Designing a nanobody against a helical face of acylphosphatase

How does a protein grip a surface where greasy and charged groups lie side by side? The acylphosphatase of a Planctomycetaceae bacterium poses this problem on a largely helical face, where a tryptophan and small alanines sit among glutamates and an arginine. Covering the nonpolar parts can pay, but charged groups stripped of water need new partners.

The target sequence is: MTNSKKAMNVIRNRVIFTGRVQGVGFRYATNMQARSYRVGGYVRNLQDGTVELVIEGEREEVAWFIASVQERMTGVIKETNKTIEVASGEFAEFSVLY

The starting binder, a nanobody, is: DVQLVESGGGLVQPGGSLRLSCAASGDISSFEGVGWYRQAPGKQRELVATIFNSGITTYADSVKGRFTISRDNAKNTVYLQMNSLRPEDTAVYYCNARSFSRSSSRASYWGQGTLVTVSS

Structure prediction before any mutation:
Amino acid sequence: MTNSKKAMNVIRNRVIFTGRVQGVGFRYATNMQARSYRVGGYVRNLQDGTVELVIEGEREEVAWFIASVQERMTGVIKETNKTIEVASGEFAEFSVLY
Amino acid sequence: DVQLVESGGGLVQPGGSLRLSCAASGDISSFEGVGWYRQAPGKQRELVATIFNSGITTYADSVKGRFTISRDNAKNTVYLQMNSLRPEDTAVYYCNARSFSRSSSRASYWGQGTLVTVSS
């Protein structure tokens, strides 16, 4: 089957948040937000001062989850850089990585 | 249970403007958020703008600075003002509303779409 109006694929997005995003509860807030979405993946701090979010799920669920993180953290995020990747299906749940 | 009806699409020249409307049959303030998606032929659907119940908005990089999402709760309507339109904005635009939920069964409602064609 090659096409459907409502066909949904599991996707993976890698999202880099820049700004005052470390040391402000970003990872905890993101993890708590994930409980309200059908998503798997992780959030972690990177050595360059950014926060990395890797998220898998249905396209609409992933898009709304990322938007909800942006809404929750609106005062600390300067930029959001999103890259689409091939989903692996490896994530059973969402977690914080260190 | 909730119907969403988009309107305001049409043919417009590059550099032009359009305002899309998404009229809801129910109380739009009861949703966690309302967003606009677009889908060009042969492309994936793209979330281009959202407005949350809090009033906070988000935009895709491809439309930031050109598109503005807004809401009129008294009219149960969400708008997308599209300025400085480009041929790559050509797509069917869909309104999407998401309910408040702390569970995996979050309700999601879609309109039938409105076509925007940007062409000289």

All structures and outcomes here come from computation, not from measured binding. Residues are numbered sequentially along each chain, not by an antibody scheme, and CDR1, CDR2 and CDR3 are the nanobody's variable loops. Every substitution is in the binder, and each variant is made from and compared with the baseline, the best design so far.

In the starting CDR2, Phe52 lies against the target's Trp64, Ala67, Ser68 and Glu71, and Ile56 against its Glu71 and Thr74. Is the binder with p.Phe52Leu/p.Ile56Lys predicted to be weaker or stronger? Much weaker. It finds no reliable pose, so the baseline stays. Losing a broad ring and adding a charge may both disturb the packing, but their effects cannot be separated.

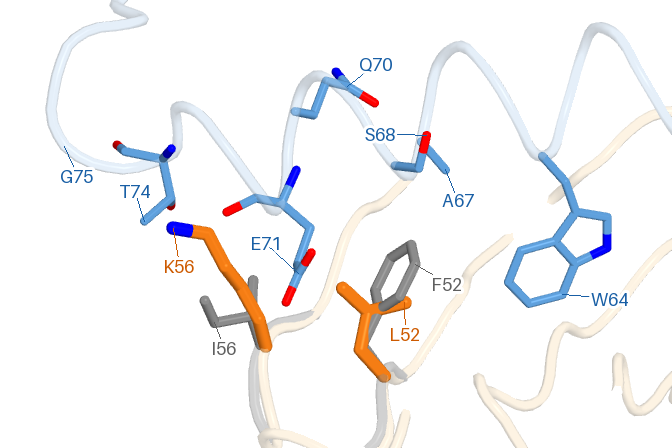
The p.Phe52Leu/p.Ile56Lys variant overlaid on the baseline pose near target Trp64, Ala67, Glu71 and Thr74, with old side chains gray, new ones orange and target residues blue. Each close-up shows one of several predicted models, with close polar atoms joined by dashes; the text follows the consensus of the predictions, so the two can differ.

The binder's Gly35, in CDR1, grazes the target's Trp64, while Ser54, in CDR2, hydrogen-bonds to its Glu71. Which direction does predicted binding move with p.Gly35Ser/p.Ser54Thr? Downward, and no dependable pose emerges. Both substitutions add a little bulk, so either might crowd its surroundings.

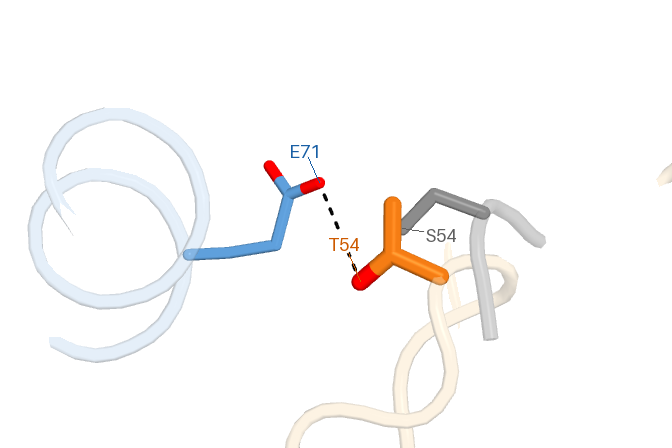
The p.Ser54Thr substitution beside target Glu71.

Phe52 and Ile56 cover the target from Trp64 to Thr74, and Ser104, in CDR3, brushes its Arg38. Suppose you need a binder at least as good as the baseline. Does p.Phe52Pro/p.Ile56Leu/p.Ser104Gly clear that bar? Yes, it about matches it in prediction, though without replacing it.

The pose shifts. Pro52 only skims the target's Ala67, Gln70 and Glu71, and Gly104 its Ser36. Leu56 rests on target Thr80 and Lys82, with its backbone hydrogen-bonded to Gln70. The binder's Gln44 and Arg45 let go of target Arg59 and Glu60, while its Tyr37 and Arg98 form polar bonds to Glu60. The new arrangement seems to compensate for the missing ring.

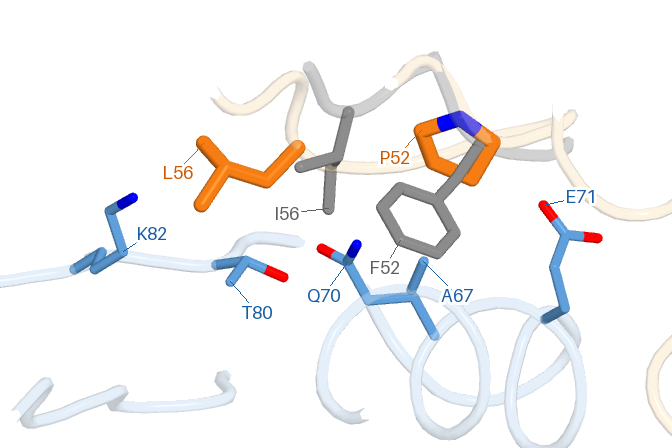
The p.Phe52Pro/p.Ile56Leu substitutions near target Ala67, Gln70, Glu71, Thr80 and Lys82, with the old binder overlaid on the new pose.

Gly33, in CDR1, lightly touches the target's Trp64. Arg106, in CDR3, hydrogen-bonds to the backbone of target Ser36 and leans on target Tyr37. Is p.Gly33Asp/p.Arg106Phe an upgrade? No, it is a steep predicted downgrade, with no convincing pose. Phenylalanine cannot donate arginine's hydrogen bond, and aspartate brings bulk and charge close to the tryptophan. Either could be responsible.

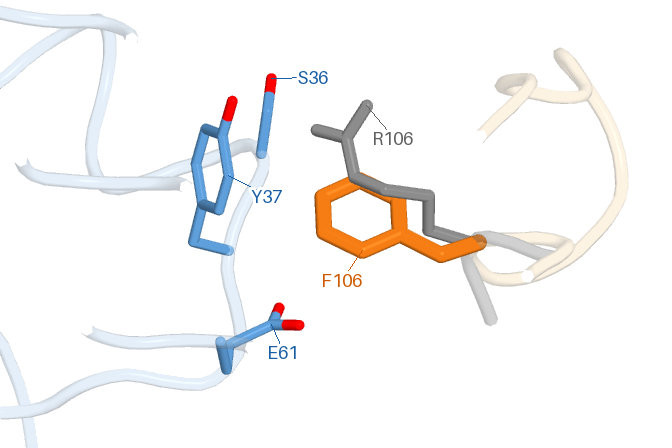
The p.Arg106Phe substitution overlaid on the baseline pose near target Ser36, Tyr37 and Glu61.

Next to Gly33, the binder's Glu32 hydrogen-bonds to the target's Tyr37, the ring that Arg106 also touches. Should we expect p.Glu32Asp/p.Gly33Ser/p.Arg106Asn to bind more weakly or more strongly? Far more weakly, and the complex cannot be placed with confidence. Aspartate and asparagine may be too short to reach the old partners. As in the previous variant, though, Gly33 and Arg106 change together, so neither can be blamed alone.

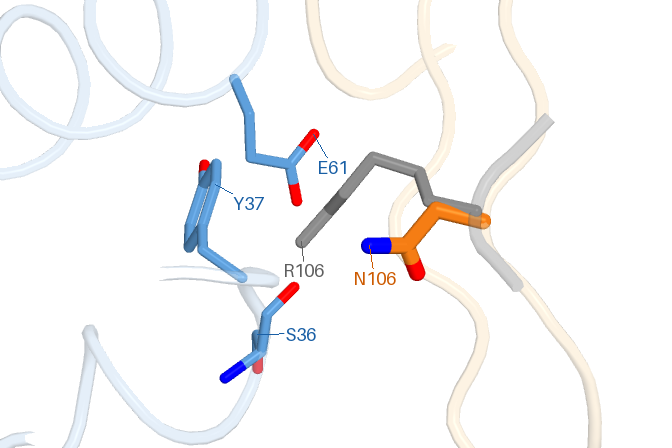
The p.Arg106Asn substitution overlaid on the baseline pose near target Ser36, Tyr37 and Glu61.

Gly35 has no side chain and only just meets the target's Trp64. Which way does modelled binding go with p.Gly35Leu? Sharply downward, with no trustworthy pose. Leucine ordinarily suits an aromatic neighbour, so the likely problem is space: the glycine may leave room that the tryptophan or nearby binder residues need.

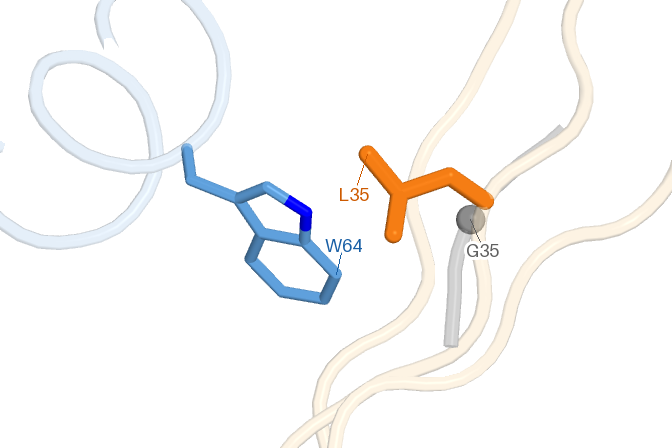
The p.Gly35Leu substitution beside target Trp64.

In CDR3, Arg98 forms a salt bridge with the target's Glu61 and lies along its Trp64, while Arg102 brushes its Arg35 and Ser36. Does p.Arg98Phe/p.Arg102Asn at least equal the baseline? No, the prediction falls far short and offers no settled pose. Phenylalanine gives up the salt bridge and may fit poorly against the tryptophan, although a contribution from Asn102 cannot be excluded.

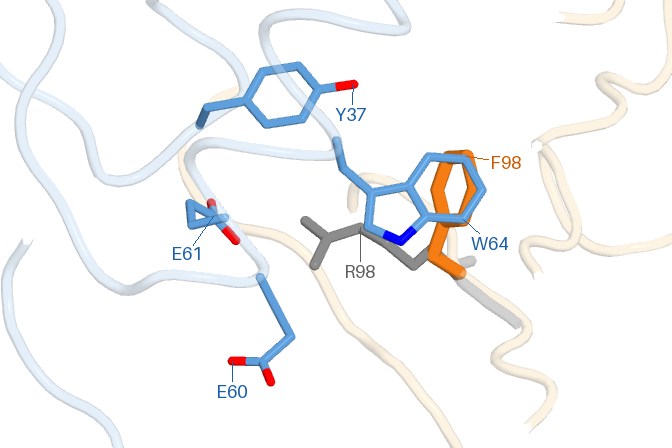
The p.Arg98Phe substitution overlaid on the baseline pose near target Tyr37, Glu60, Glu61 and Trp64.

The hydroxyl of Ser54 can donate a hydrogen bond to the carboxylate of target Glu71. Is p.Ser54Glu an upgrade? No, a predicted downgrade. Glu54 puts a negative charge close to Glu71, so repulsion probably takes the place of the bond.

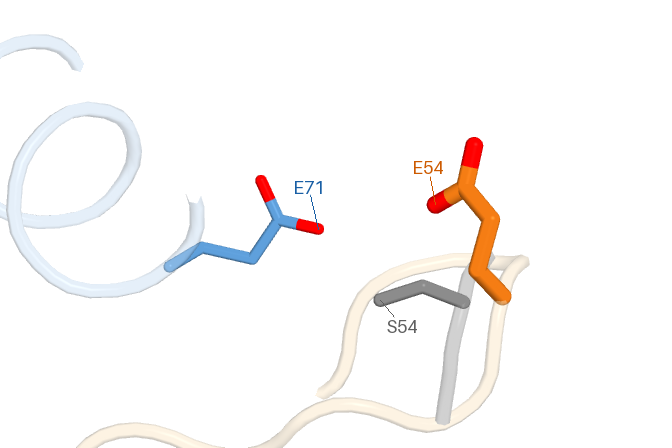
The p.Ser54Glu substitution beside target Glu71.

Ile56 rests on the target's Glu71 and Thr74, and Ser103, in CDR3, hardly reaches its Ser36. Is predicted binding weaker or stronger with p.Ile56Val/p.Ser103Pro? Neither, and the baseline is unchanged. Val56 holds Glu71 but loses Thr74. Pro103 settles against target Ser36, Tyr37 and Arg38, and the binder's Arg106 gains a salt bridge to Glu61. These gains and losses may cancel, or may simply matter little.

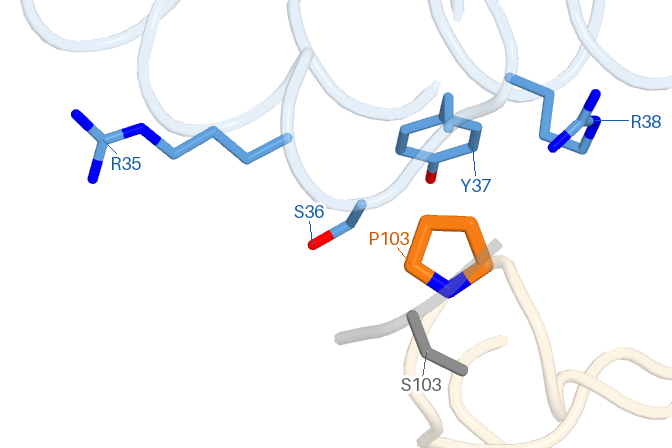
The p.Ser103Pro substitution near target Arg35, Ser36, Tyr37 and Arg38.

Gly33 sits at the edge of the target's Trp64. In which direction does p.Gly33Tyr take computed binding? A long way down, leaving no credible pose. Aromatic rings can stack, but there may be no room for one here, or CDR1 may need glycine's flexible backbone. Either reading fits the earlier variants carrying aspartate or serine at this position.

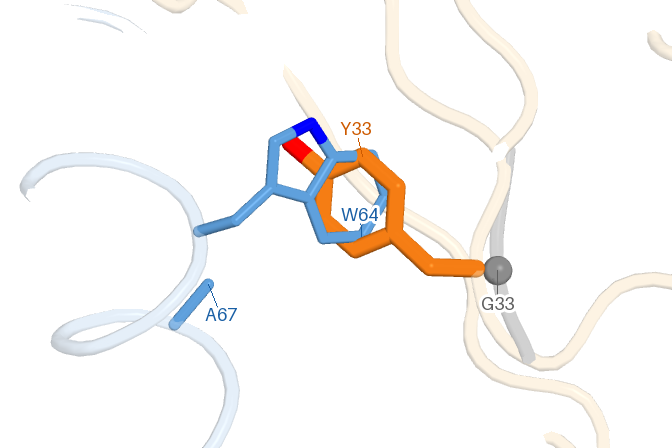
The p.Gly33Tyr substitution overlaid on the baseline pose near target Trp64 and Ala67.

Return to Ser54 and its hydrogen bond with target Glu71. Does p.Ser54Thr alone meet the baseline's standard? Yes, it is predicted to match it, and serine stays. Threonine keeps the hydroxyl and the bond. This suggests that p.Gly35Ser caused the earlier loss when the two were paired, and that even a small side chain is unwelcome at position 35.

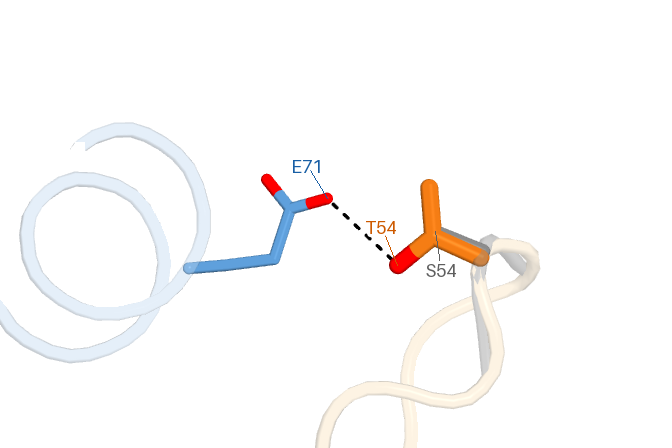
The p.Ser54Thr substitution beside target Glu71.

Arg98 touches the target's Glu61 and Trp64, Ser99 has no lasting target contact, and Ser103 grazes target Ser36. Is p.Arg98Leu/p.Ser99Thr/p.Ser103Pro an upgrade? Yes, a predicted upgrade, and it becomes the baseline.

Leu98 keeps the packing on Trp64, and Thr99 still has no steady partner. Pro103 lies against target Arg35, Ser36 and Tyr37 and makes a backbone hydrogen bond to Arg38. The salt bridges from binder position 98 to Glu61 and from Arg45 to Glu60 both disappear, so neither seems essential. Leucine may cover the tryptophan without the cost of burying a charge, and fit better than a rigid phenylalanine, but no substitution here can take sole credit.

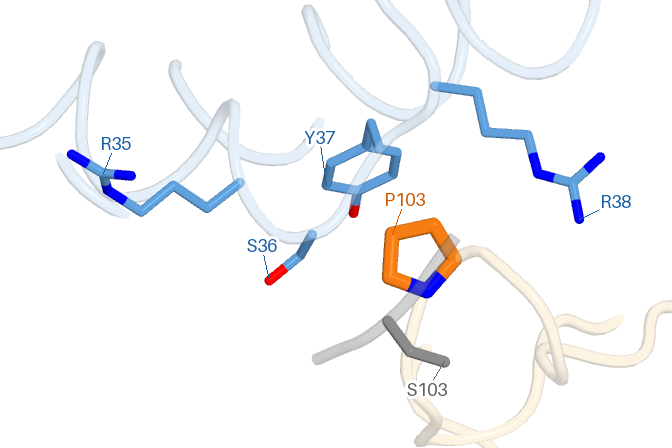
The p.Ser103Pro substitution near target Arg35, Ser36, Tyr37 and Arg38.

Now Ile56 contacts the target's Glu71 and Thr74, Leu98 its Trp64, and Pro103 its stretch from Arg35 to Arg38. Is the binder with p.Ile56Thr/p.Leu98Ile/p.Pro103Val modelled as weaker or stronger? Weaker, so it is set aside. Thr56 retains only Glu71, Ile98 still meets Trp64, and Val103 makes no steady contact. A more polar position 56, different branching at 98 or the lost proline contacts could each contribute.

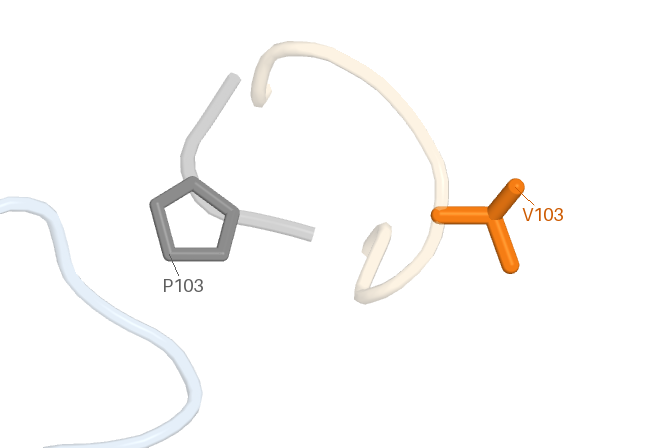
The p.Pro103Val substitution, with the old binder overlaid on the new pose and no target residue near enough to draw.

Ile56 and Pro103 start from those same contacts. Where does predicted binding move with p.Ile56Val/p.Pro103Ala? Upward, and both substitutions are carried forward. Val56 reaches both Glu71 and Thr74 this time, while Ala103 has no stable hold on the target. The contacts do not explain the gain, but they suggest that the proline's packing is dispensable and that the previous variant's trouble lay elsewhere.

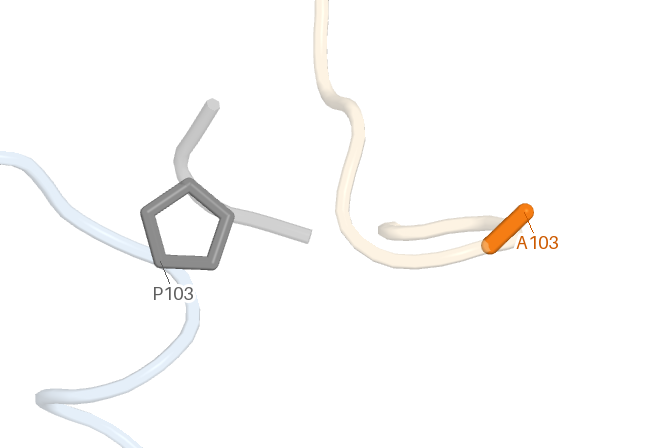
The p.Pro103Ala substitution, with the old binder overlaid on the new pose and no target residue near enough to draw.

Ser54 bonds to the target's Glu71, and Val56 nestles against its Glu71 and Thr74. If you need at least the baseline's performance, will p.Ser54Tyr/p.Val56Tyr do? No, it is predicted to fall far short. Tyr54 loses the hydrogen bond and merely brushes Glu71. Tyr56 spreads over target Gln70, Glu71 and Thr74, and the binder's Arg106 adds packing on Ser36. Wider contact does not rescue the design, perhaps because the rings crowd CDR2 and carry the hydroxyl at 54 too far out.

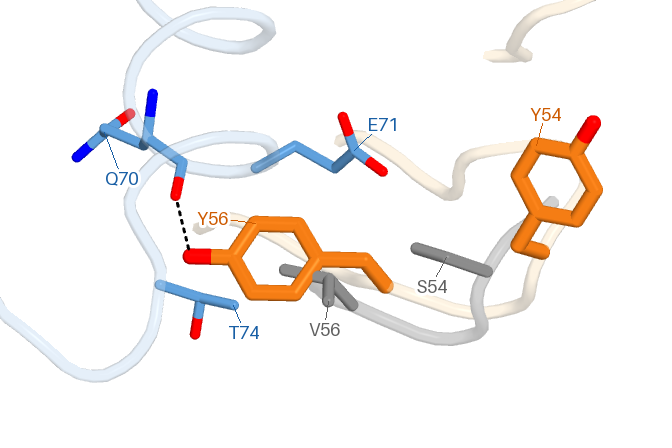
The p.Ser54Tyr/p.Val56Tyr substitutions near target Gln70, Glu71 and Thr74.

Ala107, in CDR3, makes no consistent contact with the target. Is p.Ala107Lys an upgrade? Yes, a predicted upgrade, and it becomes the baseline. Lys107 has no consistent contact either, so direct interactions cannot account for the result. Distant attraction to the target's glutamates or an effect on loop shape is possible, but unproven.

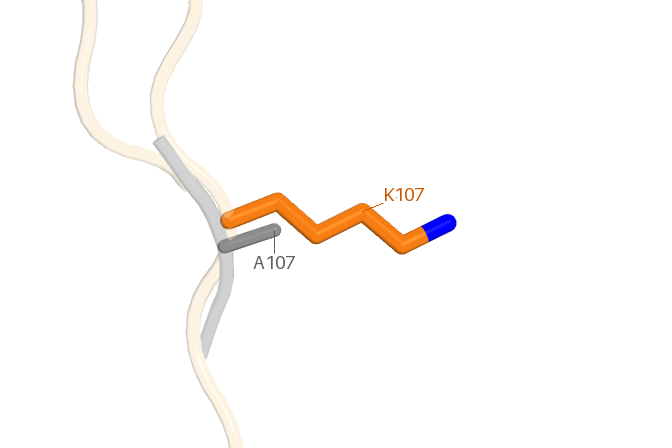
The p.Ala107Lys substitution, with no target residue near enough to draw.

This design is the best overall, differing from the start by p.Ile56Val/p.Arg98Leu/p.Ser99Thr/p.Ser103Ala/p.Ala107Lys. Its predicted binding is far better than the starting binder's, although the modelled interface is only moderately certain.

Its sequence is: DVQLVESGGGLVQPGGSLRLSCAASGDISSFEGVGWYRQAPGKQRELVATIFNSGVTTYADSVKGRFTISRDNAKNTVYLQMNSLRPEDTAVYYCNALTFSRASSRKSYWGQGTLVTVSS

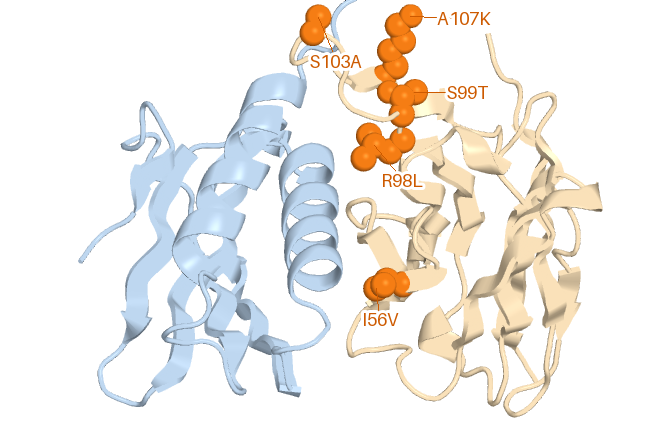
The whole final complex, with the target pale blue, the binder pale orange and side chains that differ from the start as orange spheres.

So what does this target want? The predictions favor a close fit around its Trp64, with packing from the binder's Thr50, Phe52 and Leu98 and hydrogen bonds from the binder's Tyr37 and Asn96. Nearby, they favor glycine at binder positions 33 and 35. At target Glu71 they favor a short hydroxyl side chain at 54, serine or threonine, beside a compact nonpolar residue such as valine at 56.

Around this centre, the best model keeps Arg106 against target Ser36 and Tyr37, and sets the binder's Gln44, Leu47, Thr58 and Trp110 on target Arg59, Ala63, Gln70 and Glu60, respectively, though none of these is tested alone. It also benefits from lysine at 107, for reasons the contacts do not reveal.

The predictions disfavor side chains at 33 or 35, a negative charge facing Glu71, and paired large rings at 54 and 56. They suggest caution in replacing Phe52 or Arg106, and give no reason to pursue salt bridges or extra contacts for their own sake.